Designing a minibinder against a Rhodococcus nuclear transport factor 2 family protein

The surface covered by the binder in this story is a mostly helical patch on a nuclear transport factor 2 family protein from Rhodococcus. Two stretches of the target chain form it, bringing together small, polar and charged side chains. The binder is a 63-residue helical miniprotein.

The target sequence is: MATTEARNFVDTFIDFWAAPSSARLTEILHDDVVLIQPLSRRLDGIRSARCEFDGLWGWIPDLRAEVVRWHGDAEVVFIELRLHANWGGQRIEWPCVDRLLLRDGKAVERHAFFDPLPLVSTLLRHPSVWRSWWRSGGSRPWRYGHTSPNAVTRSVRGTAS

The binder starts as: MSLLYKILRKKFKQELKEIAKKAKSEDEFMKAYYELTKKYKGVYVSAEEAFAIYDKVKKEQKQ

Backbone model:
């Protein structure tokens, strides 16, 4: 059964994505939130979330999420999303499911599920996309760990941690 | 990088310092930072840079 708490959360989530900004993240996320998503390391806390999304919107300013359907209660909400953006002149759409664990009407964990392969394929086929990403200067997941690149660690074989 | 861009970026950072002094929380600071990104459209100061400014100011205020 969808509860009032779940509906209220989803309504706030939809409103957030109508005009998204890293400053508005605390409308849906707790300060101690954990973010788990493909192609990125685990992010702990609201500051990491703000930095991550600020970088993403700096790189892809029109990144938006459209809610397709949802199900949940006061403790957990699953939201089926259609993400869309223009990446360096390329129109990209992909489906995603967010599983959000709630505490007092805000998320303490967001686990995003989507197939990363179409996104990786887009990057490999369109150099303008990765040049745009590089120019944004801060959206690379490994920068938070201060990973030192060197000749040995030019590993495209380095997969997600 | 143009001289005008450098001047505007310095002004943006200076306003962030003043906001950090007055902000009572990171949330309050971040909301003001977002408004400054609209004011300084086309001038880039990242959230990471903004938080570095915030942390430095708050450390100095505790001294």

On the target, the patch comprises S21 in a loop, then S22, A23, T26, I46, R47, R50, C51, D54 and G55 in helices. None of these binders has been made or assayed, so every structure and binding effect here is a prediction. Each design adds mutations to the parent sequence, meaning the best binder so far, and is judged against it. Mutations always refer to the binder.

1. M30S with E48W: keep or toss? Toss, as predicted binding worsens. The pair shrinks a methionine in the binder's second helix to serine and replaces a glutamate in its third helix with bulky tryptophan. Neither the parent nor the mutant can be placed reliably on the target, so there are no trustworthy contacts to explain the loss or divide the blame.

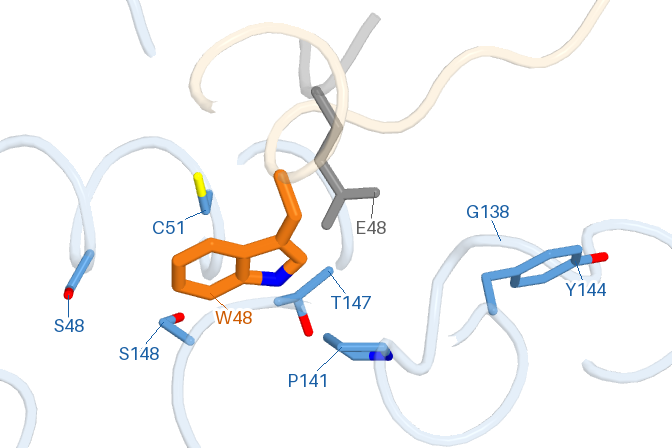
E48W near target S48, C51, P141 and Y144, with the old side chain gray, the new one orange and target residues blue, as in all the close-ups. Throughout, dashed lines are the polar contacts of just the one model drawn; the discussion ignores those that don't recur across predictions.

2. In short, what is the expected effect of A47Q with F51L? They are expected to diminish binding. Both sit in the third helix, where a small alanine becomes a longer, polar glutamine and an aromatic ring gives way to leucine. The binder's position remains uncertain, and either mutation could be responsible.

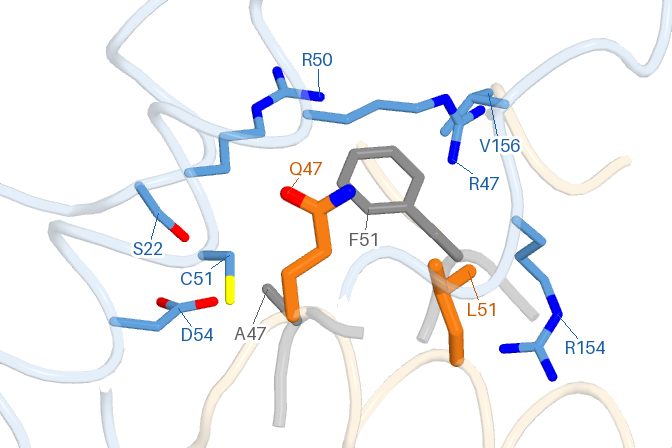
A47Q and F51L with target S22, R47, R50, C51 and D54.

3. How does D27Q affect the thermodynamic favourability of binding? It is predicted to go down. This second-helix mutation removes a negative charge while keeping a polar side chain. The charge may matter, but without a dependable model of the complex that is only a guess.

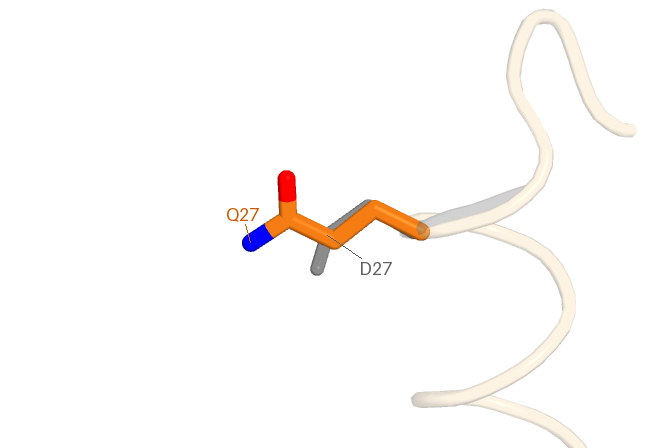
D27Q, with the old binder laid onto the new pose and no target residue close enough to draw.

4. Is A47I one to keep? It could go either way, since predicted binding is about the same. Isoleucine adds branched, greasy bulk to the third helix without settling the binder into a clear position. With nothing gained, the parent sequence stays.

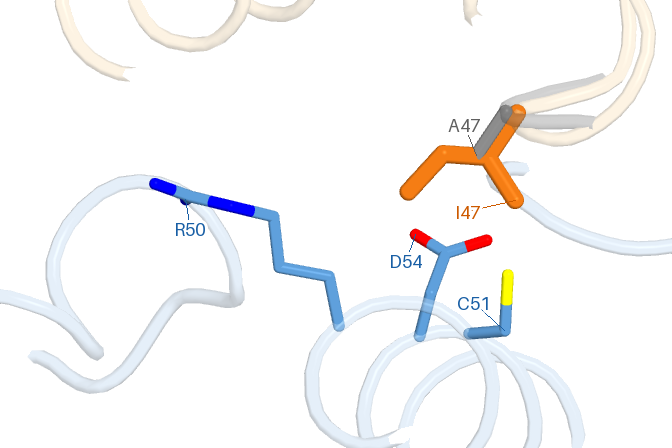
A47I beside target R50, C51 and D54, with the old binder laid onto the new pose.

5. What should we expect from M30K? Weaker binding is the prediction. Lysine is about as long as methionine but ends in a positive charge. Both designs that replace this second-helix methionine with something polar fare worse, which hints at a preference for a nonpolar side chain, although neither docks convincingly.

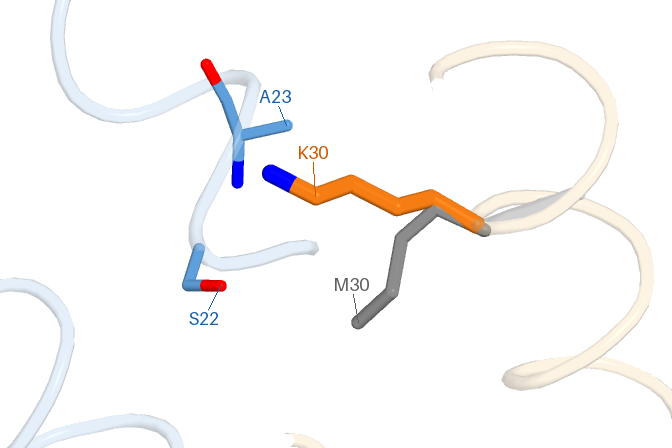
M30K near target S22 and A23, with the old binder laid onto the new pose.

6. Does E26D change how favourable binding is? Yes, computed favourability falls. The second helix keeps its negative charge, now on a side chain one carbon shorter. Lost reach or aspartate's weaker taste for helices could be the cause, but the placement is too uncertain to tell.

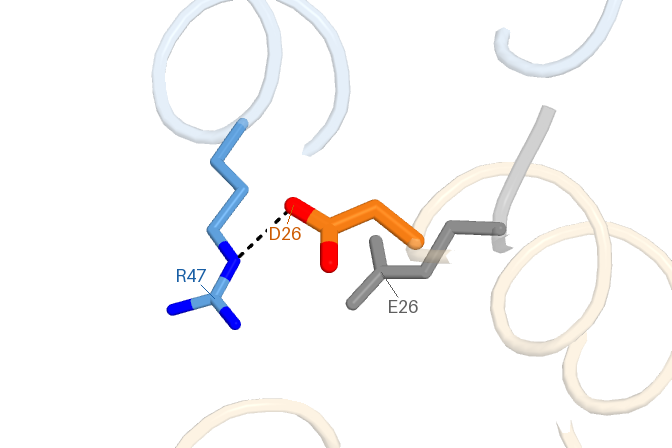
E26D with target R47.

7. Keep or toss Y44W? Either, as modelled binding hardly moves. The mutation enlarges an aromatic side chain in the loop before the third helix. No reliable interface appears, and tyrosine stays.

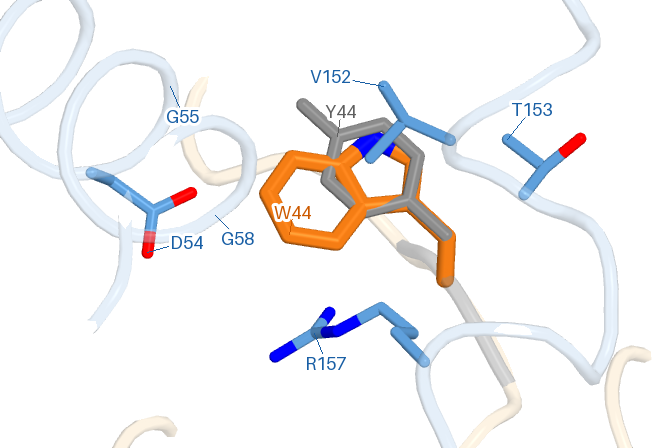
Y44W near target D54, G55 and G58, with the old binder laid onto the new pose.

8. Briefly, what does K31R do to binding? It is expected to have essentially no effect. One long, positive side chain replaces another in the second helix, and the binder's location is as unclear as before. The parent sequence is retained.

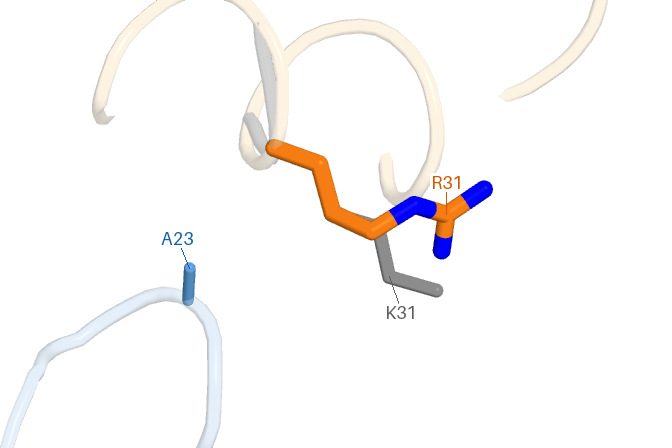
K31R near target A23, with the old binder laid onto the new pose.

9. Which way does E26P move the favourability of binding? Down, according to the prediction. Proline removes the charge and cannot donate a backbone hydrogen bond, though it is often tolerated near the start of a helix, as here. No dependable contacts explain the result, but glutamate has now outperformed both of its replacements.

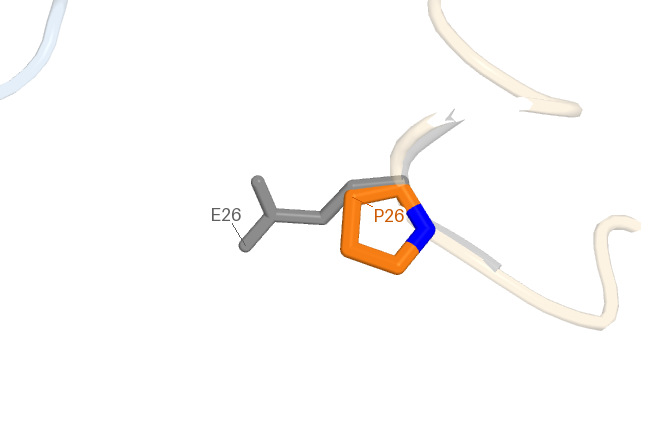
E26P, with the old binder laid onto the new pose and no target residue close enough to draw.

10. Does D55M earn a place? No, predicted binding worsens. An acidic residue in the binder's third helix becomes neutral and hydrophobic. The complex is again poorly defined, so a role for the lost charge is plausible but unproven.

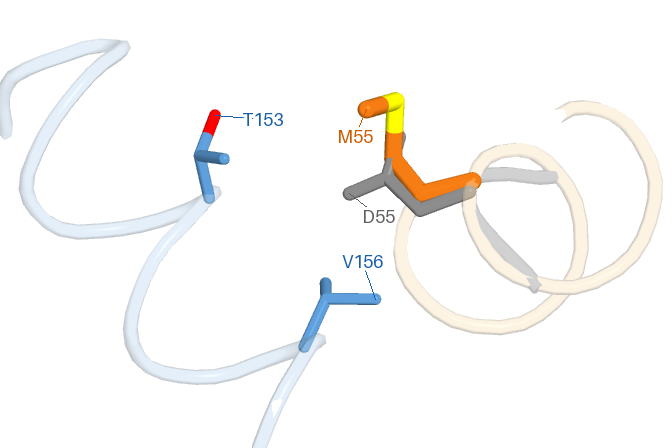
D55M near target T153 and V156, with the old binder laid onto the new pose.

11. What is the expected effect of Y33R? It is expected to enhance binding greatly. With tyrosine at this second-helix position, the binder has no well-defined place on the target. With arginine it does, and R33 forms a salt bridge with target D54. A long, positive side chain suits an exposed carboxylate, and this pairing probably anchors the binder. The design becomes the parent sequence.

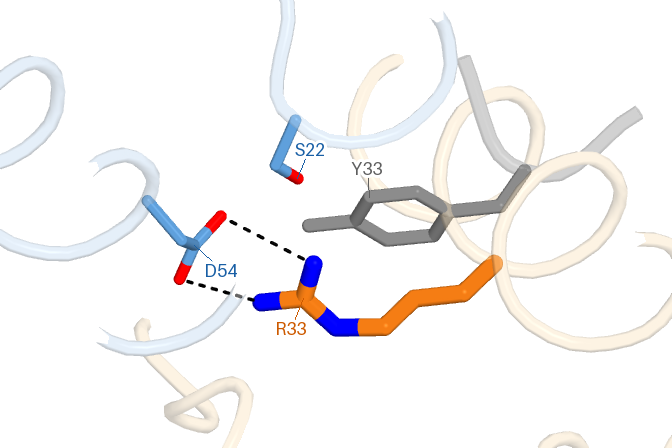
Y33R with target S22 and D54.

12. How favourable is binding after R33F? Far less so, in the model. The salt bridge to target D54 disappears, the phenylalanine finds no lasting contact, and the binder shifts. Both aromatic residues tried here do much worse than arginine, which suggests that the position needs charge and that bulk is no substitute. R33 stays.

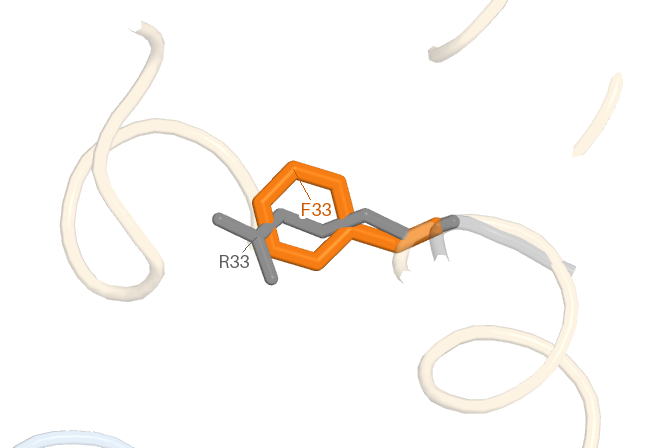
R33F, with the old binder laid onto the new pose and no target residue close enough to draw.

13. Y44M: keep or toss? Either, because predicted binding is about the same. In the parent, the loop tyrosine only grazes target D54 and G55. Methionine makes no consistent contact, and the binder moves somewhat. There seems to be little to lose at this position in this parent, which is kept as it is.

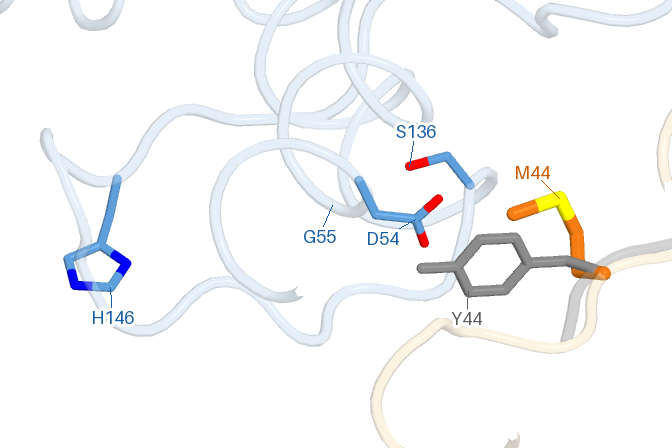
Y44M with target D54, G55, S136 and H146.

14. What is the short answer on S46R with F51I? They are expected to diminish binding sharply. In the parent, binder loop residue S46 brushes target D54, while F51 in the third helix rests against target R47, R50 and C51. After the mutations, the binder no longer has a reliable position. Isoleucine may be a poor stand-in for the flat ring, or arginine may crowd the loop, and this design cannot separate the two. Evidently, adding an arginine near target D54 is no guarantee of a gain.

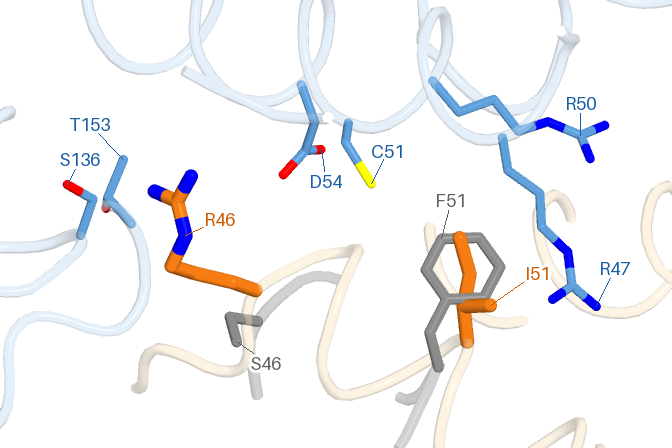
F51I and S46R with target R47, R50, C51 and D54.

15. How does Y34D affect the favourability of binding? It is predicted to go up. The second-helix tyrosine lies against target S21 and A23. Aspartate keeps the contact with A23 and makes a hydrogen bond to S21, a natural partner for a carboxylate. The binder also shifts, so that its M30 now packs against target A23 and its Y44 hydrogen-bonds to target D54. The smaller side chain may let it seat more snugly, spreading the benefit beyond the mutated site. Y34D joins the parent sequence.

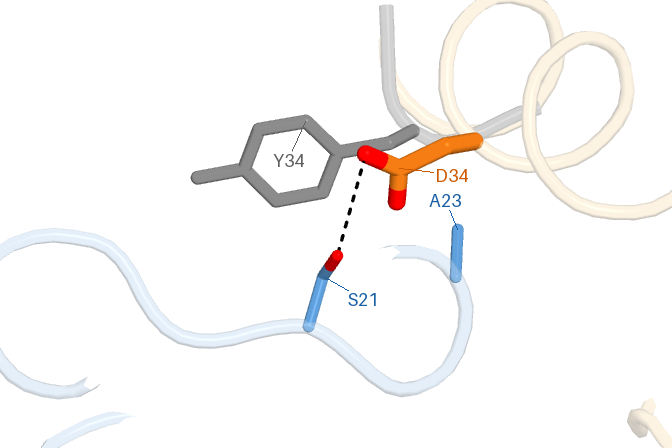
Y34D with target S21 and A23.

16. Should we keep M1K with F51Y? Keep them, as predicted binding improves. Position 1, at the binder's tip, has no persistent target contact as either methionine or lysine. At binder position 51, tyrosine preserves the ring's packing against target R47, R50 and C51, and its hydroxyl allows a new hydrogen bond to R50. The binder adjusts, and its D27 gains packing against target T26. The contacts make F51Y the likelier contributor, but neither mutation is tested alone. Both are carried forward.

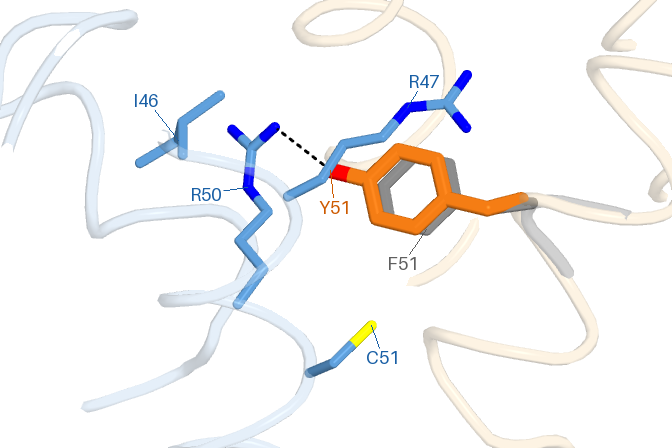
F51Y with target I46, R47, R50 and C51.

17. What can we expect from D27Q with Y44M? Much weaker binding is predicted. In the parent, binder D27 hydrogen-bonds to and packs against target T26, and forms a salt bridge with target R50. Glutamine hydrogen-bonds to T26, R50 and the backbone of target A23, but cannot supply the charge pairing. Meanwhile, binder Y44 gives up its hydrogen bond and packing with target D54, leaving a methionine that just skims target G58. Either loss could matter. Y44M was harmless in design 13, but the tyrosine had not yet formed that hydrogen bond, so the earlier result need not carry over. The parent sequence stands.

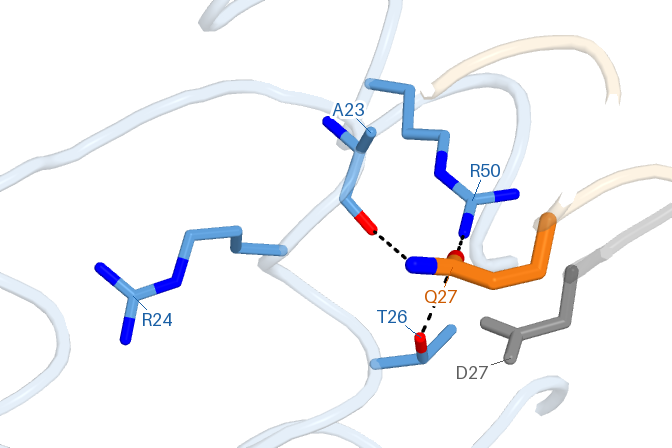
D27Q with target A23, R24, T26 and R50.

The best binder overall is design 16, which carries M1K, Y33R, Y34D and F51Y. It has a confidently modelled interface and is predicted to bind far better than the starting sequence.

Its sequence is: KSLLYKILRKKFKQELKEIAKKAKSEDEFMKARDELTKKYKGVYVSAEEAYAIYDKVKKEQKQ

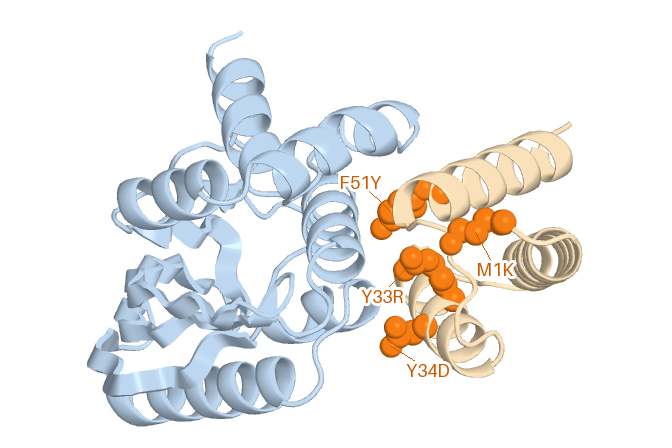
The whole final complex, with the target pale blue, the binder pale orange and the side chains that differ from the start shown as orange spheres.

So what does this target want? Above all, the predictions favor complementary charges. Arginine at binder position 33, paired with target D54, has the clearest support. Binder acids answer the target's arginines: E26 and D55 pair with R47, and D27 with R50. Those salt bridges offer a possible reason, in hindsight, why the early mutations at all three positions fare worse.

Around the charges, the predictions favor a small hydrogen-bond acceptor, aspartate, at binder position 34 for target S21, and a nonpolar methionine at 30 to lie against target A23 and R50. Tyrosine suits binder position 51, where it packs on target R47, R50 and C51 and hydrogen-bonds to R50, and position 44, where it engages target D54. Binder A47 sits against target C51 and D54, with a backbone hydrogen bond to the latter, and enlarging it brings no predicted gain.

The models argue against aromatic residues at binder position 33, lysine at 30, shortening E26 and neutralizing the interface acids. Aliphatic replacements for the ring at 51 also look unpromising, though they appear only alongside other mutations.